# Side-chain replacements in a minibinder against a Parcubacteria peptidase

The target was a peptidase from the Parcubacteria group, or possibly a single domain of it. Its binding site consisted mainly of loops, together with a short stretch of helix.

Target sequence: MTKYVLHGGFTSPKNEWNRTFYEEIGRDVPDGGTVLLCYFASQDDDNSGRVEQDSANLREQSHGKKFNFLVATKEDFVAQLAQSDAVYFRGGSTEKLLTAFRSYPNLKSLLEGKTVAGSSAGAYMLSTFCAAHSTSEAREGLGILPLRLICHSESAELPPSVQSVAELQKLDKNLELVVLKDFAWKVLRI

Starting binder, 66 residues: MLNLPPGLSTLEEARRLLLSFVNESMRSPDFDRQEVIDEIRKNFDDYLPDSPAYRALQHEIFEELS

Modelled complex:
Amino acid sequence: MTKYVLHGGFTSPKNEWNRTFYEEIGRDVPDGGTVLLCYFASQDDDNSGRVEQDSANLREQSHGKKFNFLVATKEDFVAQLAQSDAVYFRGGSTEKLLTAFRSYPNLKSLLEGKTVAGSSAGAYMLSTFCAAHSTSEAREGLGILPLRLICHSESAELPPSVQSVAELQKLDKNLELVVLKDFAWKVLRI
Amino acid sequence: MLNLPPGLSTLEEARRLLLSFVNESMRSPDFDRQEVIDEIRKNFDDYLPDSPAYRALQHEIFEELS
């Protein structure tokens, strides 16, 4: 059974929703366990700020457990994931993140049995269909989760495009529609 | 403090400067998300063209904060 933790976006603010998001990522990681941090959605080659924020938040919510952290690289991702108990796909460019992983035909099986967190673009990648923010068309995720996803719902800074939401609501109505505001998160066990 | 040149910057130069600003800010121990957001909005409102391309750029910049 794999635990998925989907976040509606903006994980950097210190608030109770984000605190509990990081707590949930670490909940099933054993003492001495490993968390893989993936920033392939970021437009920057230097993710040291994101590493420091996420590792500090995970440590603060570890309830006394000690975690090891790995920072994902494209070259080592499969080996890094194999030795990790959890992976966090942080947001950024959805297209960049999908491009990085669309050629991984077995990604769902590689994630099996782990805690898999995704915020914003990271959550969109895991979905079957998702909203878009700078274009009018809904996007196709990797289909790891059988759902249609809207992140940043009603966001002041980054609302989804009205057109992409309208298209998404019509796509494959047998799939659950999950709607997440900024900071909101949801757990799925499959 | 982000300080885009007055006058017309190319879309690609604006993109590069704004992404650099966000990512340098995020690496700072004094990072304040709301101050970064306010500075980005000021630059789009005051110094950059109001066009579909620049509105899409604004979304891209805010995605980097997500």

All structures and binding outcomes described here came from computation, and none was measured experimentally.

In the starting model, binder helix 1 lay against target residues Q43, D44, D46, G49 and R50. Helix 2 met the target's F10, P13 and E157, while helix 3 reached its S42, Q43, R50, H133, S134, E157 and L158. Each round altered the template, meaning the best design up to that point, and compared the variant with it.

## 1. M26L

Binder M26, in helix 1, rested against target R50 and was replaced with leucine. The variant scored about level with the template, which was retained.

L26 touched target G49 as well as R50. Binder N23, R33 and L65 gained contacts, while binder E60 lost its hydrogen bond to target Q43. Aliphatic side chains of similar size appeared to serve equally well here.

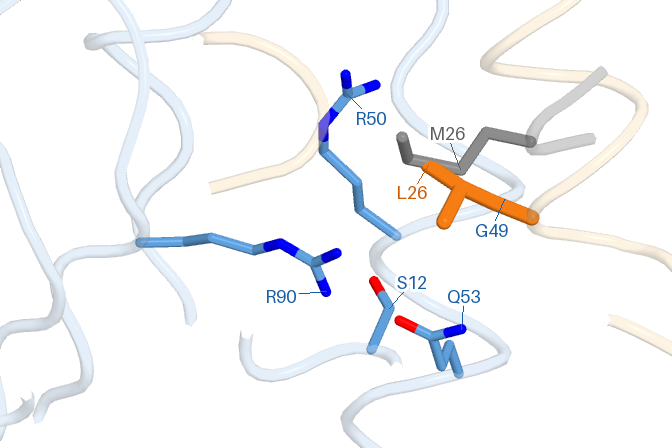
M26L near target G49, R50 and Q53, with the old side chain in gray, the new one in orange and target residues in blue. Only one of the repeated predictions is pictured each time, with dashes for its possible hydrogen bonds; the text goes by what most predictions agree on, which may be fewer bonds.

## 2. N23D

In helix 1, binder N23 lay against target D44 and hydrogen-bonded to target R50. With aspartate in its place, the design scored far below the template.

No reliable binding pose emerged. Aspartate has nearly the shape of asparagine, but its side chain is negatively charged and cannot donate a hydrogen bond. Target D44 and D46 probably made this a poor setting for an acid, despite the nearby arginine.

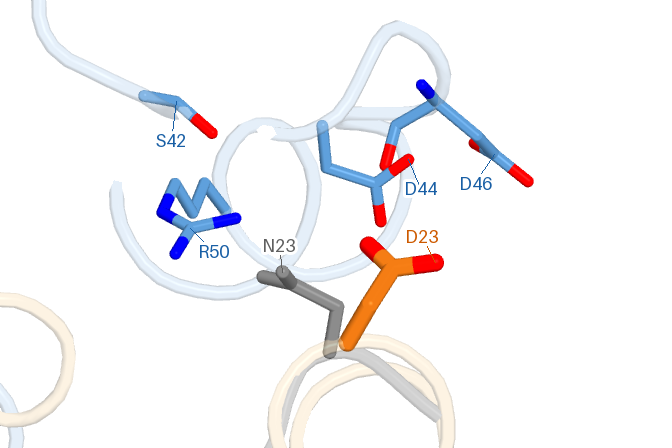
N23D, overlaid on the template's pose, beside target D44, D46 and R50.

## 3. N23E+E64L

Glutamate replaced binder N23, the neighbor of target D44 and R50, and leucine replaced E64 in helix 3. E64 had hydrogen-bonded to target S42 and the Q43 backbone and formed a salt bridge with R50. The pair scored far below the template.

The complex could not be modelled with confidence. N23E again brought an acid toward acidic residues, and E64L removed the carboxylate from a polar network. Either could have been responsible.

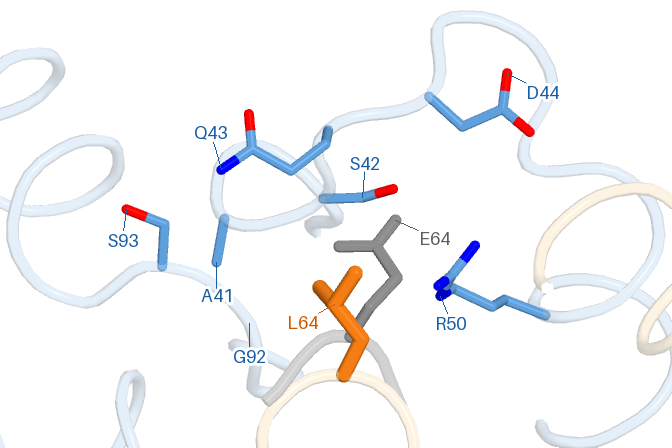
E64L, overlaid on the template's pose, among target S42, Q43 and R50.

## 4. S66M

The binder's C-terminal residue, S66, packed against target F10, shared a backbone hydrogen bond with it, and hydrogen-bonded to the backbone of target G92. Methionine at this position scored far below the template.

The predicted placement of the binder became uncertain. The terminus sat close to the target's backbone, where a long side chain may have had too little room.

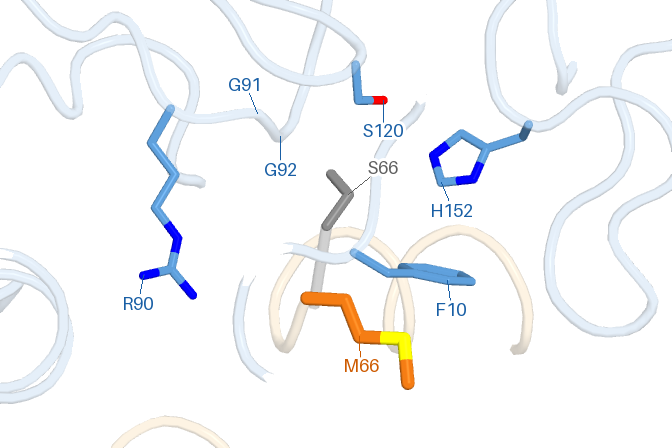
S66M near target F10, G91, G92 and S120.

## 5. R15T

Threonine was substituted for binder R15, a helix 1 residue that hydrogen-bonded to target Q43. The score fell far below that of the template.

The variant had no dependable pose. Threonine is much shorter than arginine and less favorable in a helix, so either lost reach or a less stable binder could have contributed.

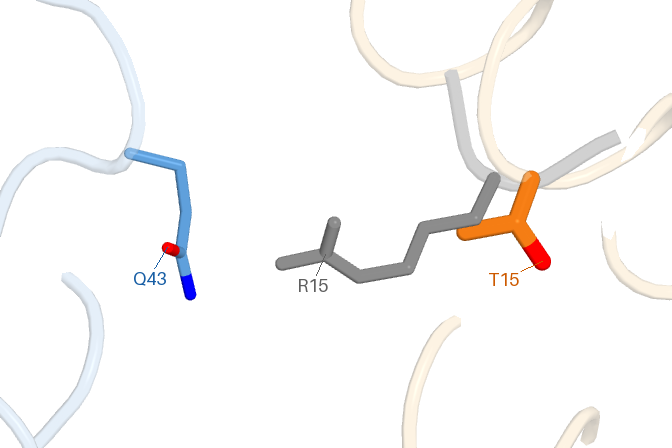
R15T, overlaid on the template's pose, with target Q43.

## 6. M26F

Binder M26, whose contact was with target R50, was changed to phenylalanine. This design scored above the template and took its place.

F26 spread across target S12, G49, R50 and Q53. Binder R27 traded its salt bridge with target D46 for one with E52, and binder F31 met target P13. Binder N23 gained a hydrogen bond to the target's G49 backbone, and E60 lost its bond to Q43. The broad ring probably filled space that methionine and leucine had left open, helped by the lack of a side chain on G49.

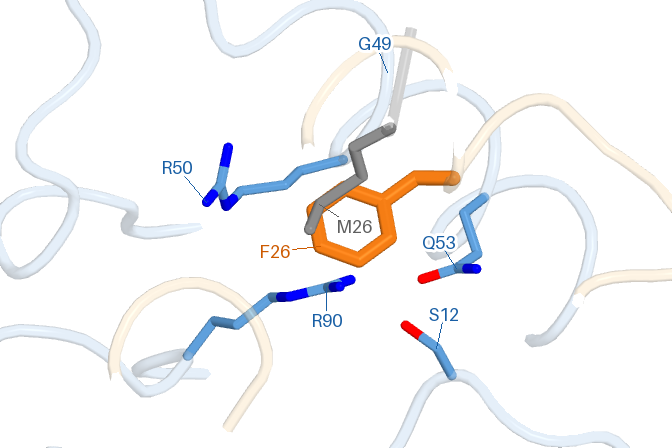
M26F with target S12, G49, R50 and Q53.

## 7. R15W

Binder R15, now hydrogen-bonded to both the side chain and the backbone of target Q43, was exchanged for tryptophan. The result scored far below the template.

No convincing complex was predicted. A large aromatic residue did no more to stand in for arginine than threonine had, suggesting that size alone was not the requirement.

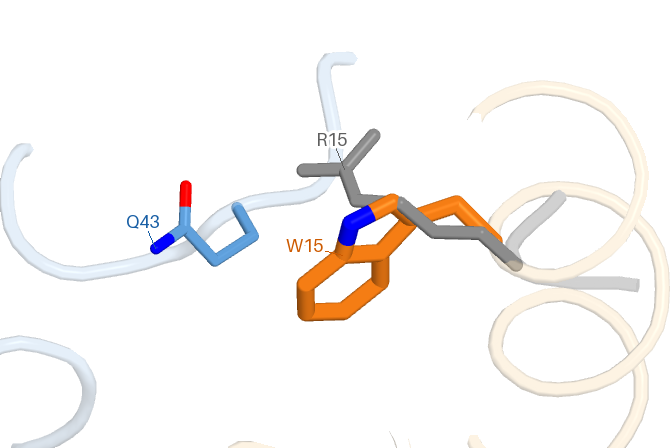
R15W, overlaid on the template's pose, beside target Q43.

## 8. S9K

Binder S9 lay in a loop and had no consistent contact with the target. Its lysine variant scored above the template and was carried forward.

K9 likewise made no lasting contact. Hydrogen bonds from binder R15 to target Q43 and from binder N23 to the target's D46 backbone disappeared. The contacts did not explain the gain, which may have arisen within the binder or from its overall charge.

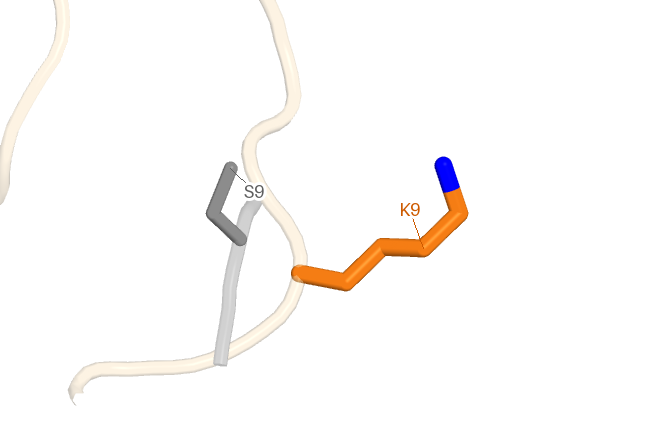
S9K, with no target residue near enough to be drawn.

## 9. F31M+I37V

Binder F31, in a loop, lay against target S12 and P13, and I37, in helix 2, lay against target E157. They became methionine and valine, respectively. Together the replacements scored far below the template.

The binder could no longer be placed reliably. Losing the ring beside P13 and shortening residue 37 could each have loosened the packing, but their effects were not separated.

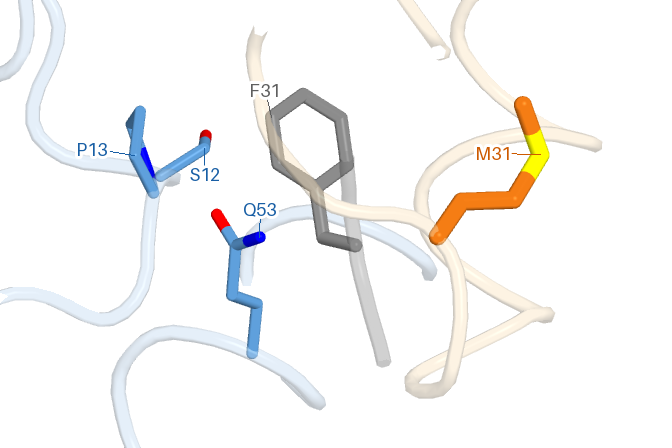
F31M, overlaid on the template's pose, near target S12, P13 and Q53.

## 10. F26P

Proline was introduced at binder F26, which covered target S12, G49, R50 and Q53. The variant scored far below the template.

Its pose was unresolved. Proline removed the broad ring and, having no backbone amide hydrogen, probably also disturbed helix 1.

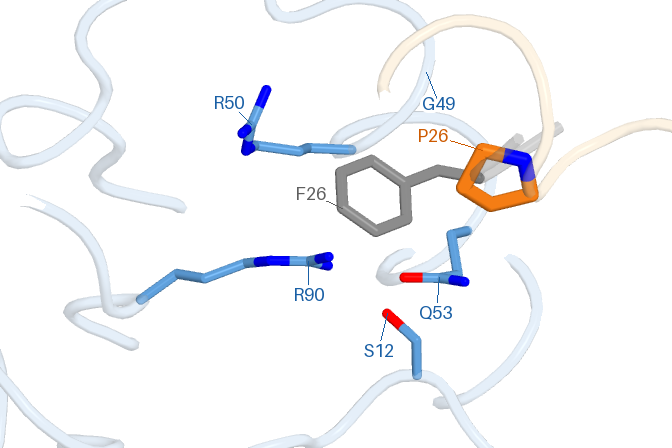
F26P, overlaid on the template's pose, with target S12, G49, R50 and Q53.

## 11. R15S

In the current template, binder R15 only grazed target Q43. A serine here scored far below the template.

S15 had no persistent target contact. Binder E60 lost its packing against target Q43, while binder H59 gained contacts with target H133 and L158. These shifts did not readily account for so large a drop. Since threonine, tryptophan and serine all fared poorly, arginine may have supported the binder's own structure or charge balance.

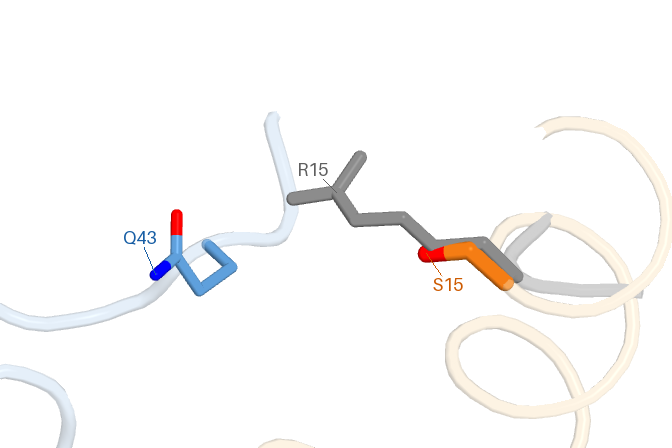
R15S near target Q43.

## 12. L65W

Near the end of helix 3, binder L65 leaned on target F10 and was replaced with tryptophan. The design scored far below the template.

The prediction gave no trustworthy pose. Although aromatic rings can pack well together, the indole may have been too bulky for the space next to F10.

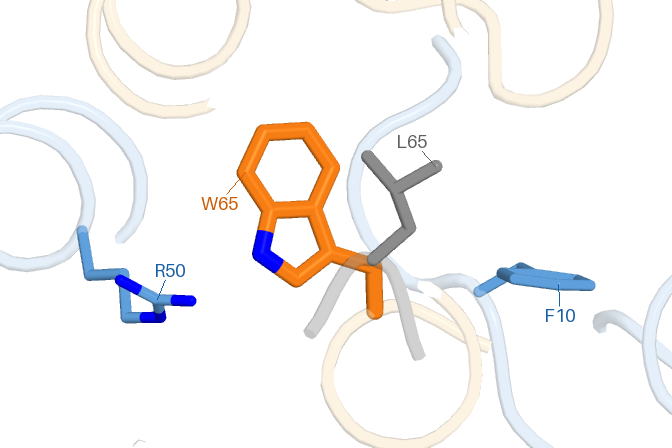
L65W, overlaid on the template's pose, with target F10 and R50.

## 13. I37F

Phenylalanine replaced binder I37, the helix 2 residue resting on target E157. Scoring above the template, this variant succeeded it.

F37 kept the E157 contact and also reached target F10. Binder L65 no longer touched F10, and binder R33 lost a salt bridge with target D182. Aromatic packing against F10 probably outweighed those losses, with position 37 offering the ring a better approach than position 65 had offered tryptophan.

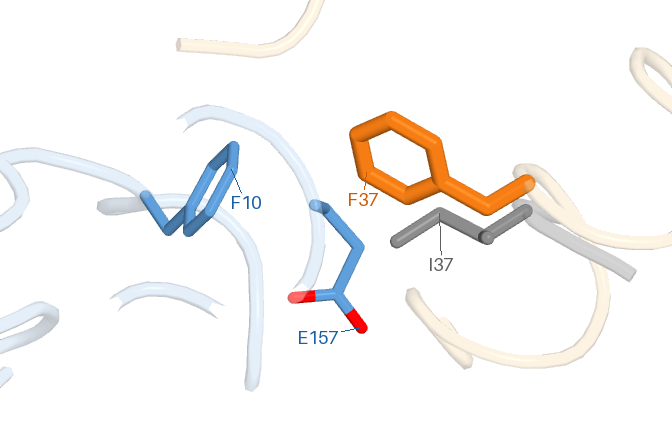
I37F with target F10 and E157.

## 14. F26I

Binder F26 now contacted target S12, G49, R50, Q53 and R90, and its backbone hydrogen-bonded to Q53. Isoleucine in its place scored far below the template.

I26 reached only target G49 and R50. Binder N23 shifted from target D46 toward D44 and R50, binder R27 gained a salt bridge with D44, and binder L19 lost its D44 contact. The smaller footprint resembled that of leucine, supporting the inference that this surface favored a broad, flat side chain.

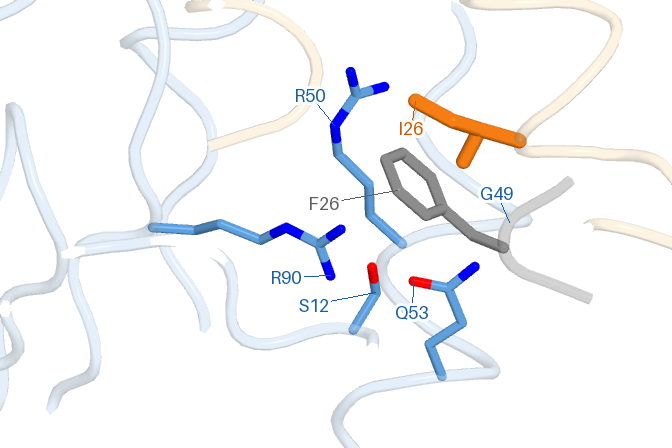
F26I among target S12, G49, R50, Q53 and R90.

## 15. N23R

Binder N23, which packed against target D46 and hydrogen-bonded to it and to the G49 backbone, was changed to arginine. The outcome was a score far below the template's.

R23 formed a salt bridge with target D44 and still touched D46, but lost the original hydrogen bonds. Binder R27, H59 and S66 gained contacts, whereas binder L19, F26 and R27 lost their packing against target D44, S12 and S48, respectively. The long side chain may have displaced helix 1. Taken with the acidic variants, this suggested a preference for a compact, neutral amide.

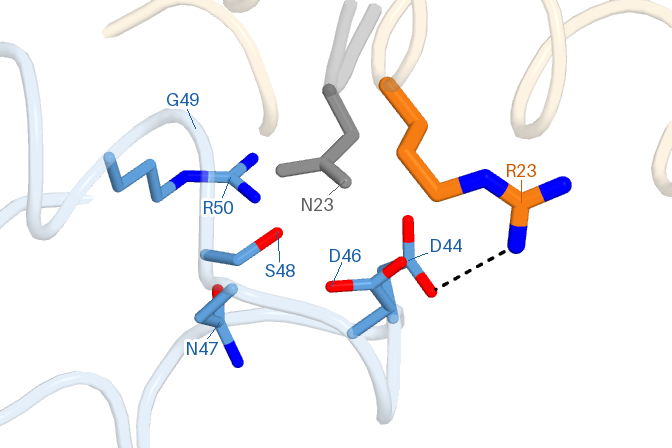
N23R near target D44, D46, G49 and R50.

## 16. F31Y+S66A

Tyrosine replaced binder F31, which lay on target S12 and P13. Alanine replaced binder S66, which hydrogen-bonded to the backbones of target F10 and G92. The combination scored above the template and was adopted.

Y31 preserved the ring's contacts. A66 kept the backbone hydrogen bond with F10 but lost the bond to G92, and binder R33 regained its salt bridge with target D182. Position 31 remained aromatic and position 66 remained small, which probably preserved the fit, but the gain could not be assigned to either replacement.

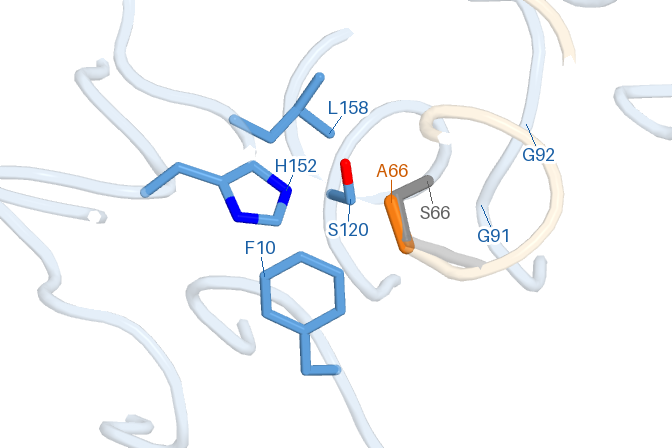
S66A near target F10, G91, G92 and S120.

## 17. R33L

In helix 2, binder R33 packed against target F10, P13 and F183 and formed salt bridges with E157 and D182. The leucine variant scored far below the template.

L33 still touched target F10 and P13, but the F183 contact and the salt bridges were gone. Arginine apparently suited this mixed surface because its hydrocarbon stem could lie along nonpolar residues while its charged tip reached the acids.

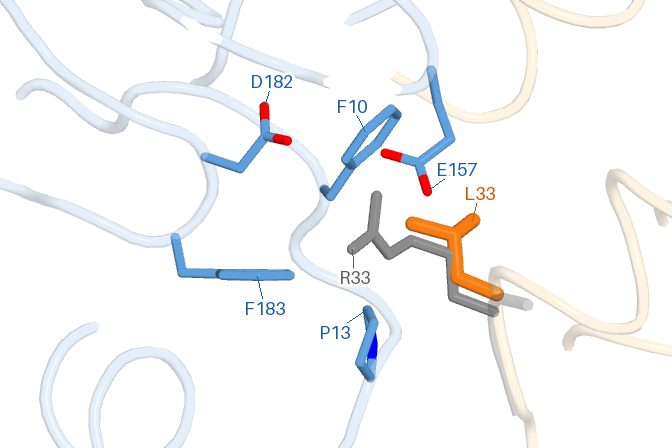
R33L with target F10, P13, E157, D182 and F183.

## The resulting design and the target's preferences

The best design was the template from round 16, carrying S9K+M26F+F31Y+I37F+S66A. It scored far above the starting binder, and its interface was predicted with confidence.

Best design: MLNLPPGLKTLEEARRLLLSFVNESFRSPDYDRQEVFDEIRKNFDDYLPDSPAYRALQHEIFEELA

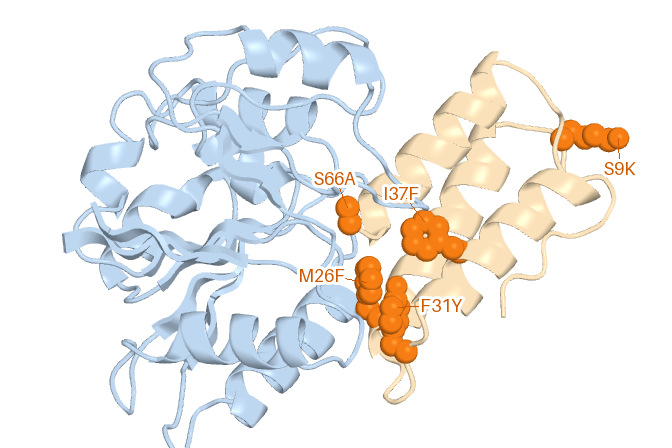
The whole final complex, with the target in pale blue, the binder in pale orange and side chains that differ from the start as orange spheres.

The predictions favored aromatic side chains at binder position 26, over target S12, G49, R50 and Q53, and at position 37, against target F10 and E157. A ring at position 31, beside target P13, also appeared suitable, although it was only varied in combination. Among polar residues, they favored asparagine at 23, for hydrogen bonds to target D46 and G49, and arginine at 33, for target E157 and D182. Binder R15 and K9 were preferred for reasons the contacts did not reveal.

Binder E64 held a polar network with target S42, Q43 and R50, though its contribution was never isolated. Binder L19, R27, H59, E60 and E63 completed the modelled interface and were not varied. At the C-terminus, the models favored a small residue 66 whose backbone could pair with target F10.

The predictions argued against a charge of either sign at binder position 23, aliphatic residues or proline in place of F26, added bulk at 65 or 66, and the loss of arginine at 15 or 33.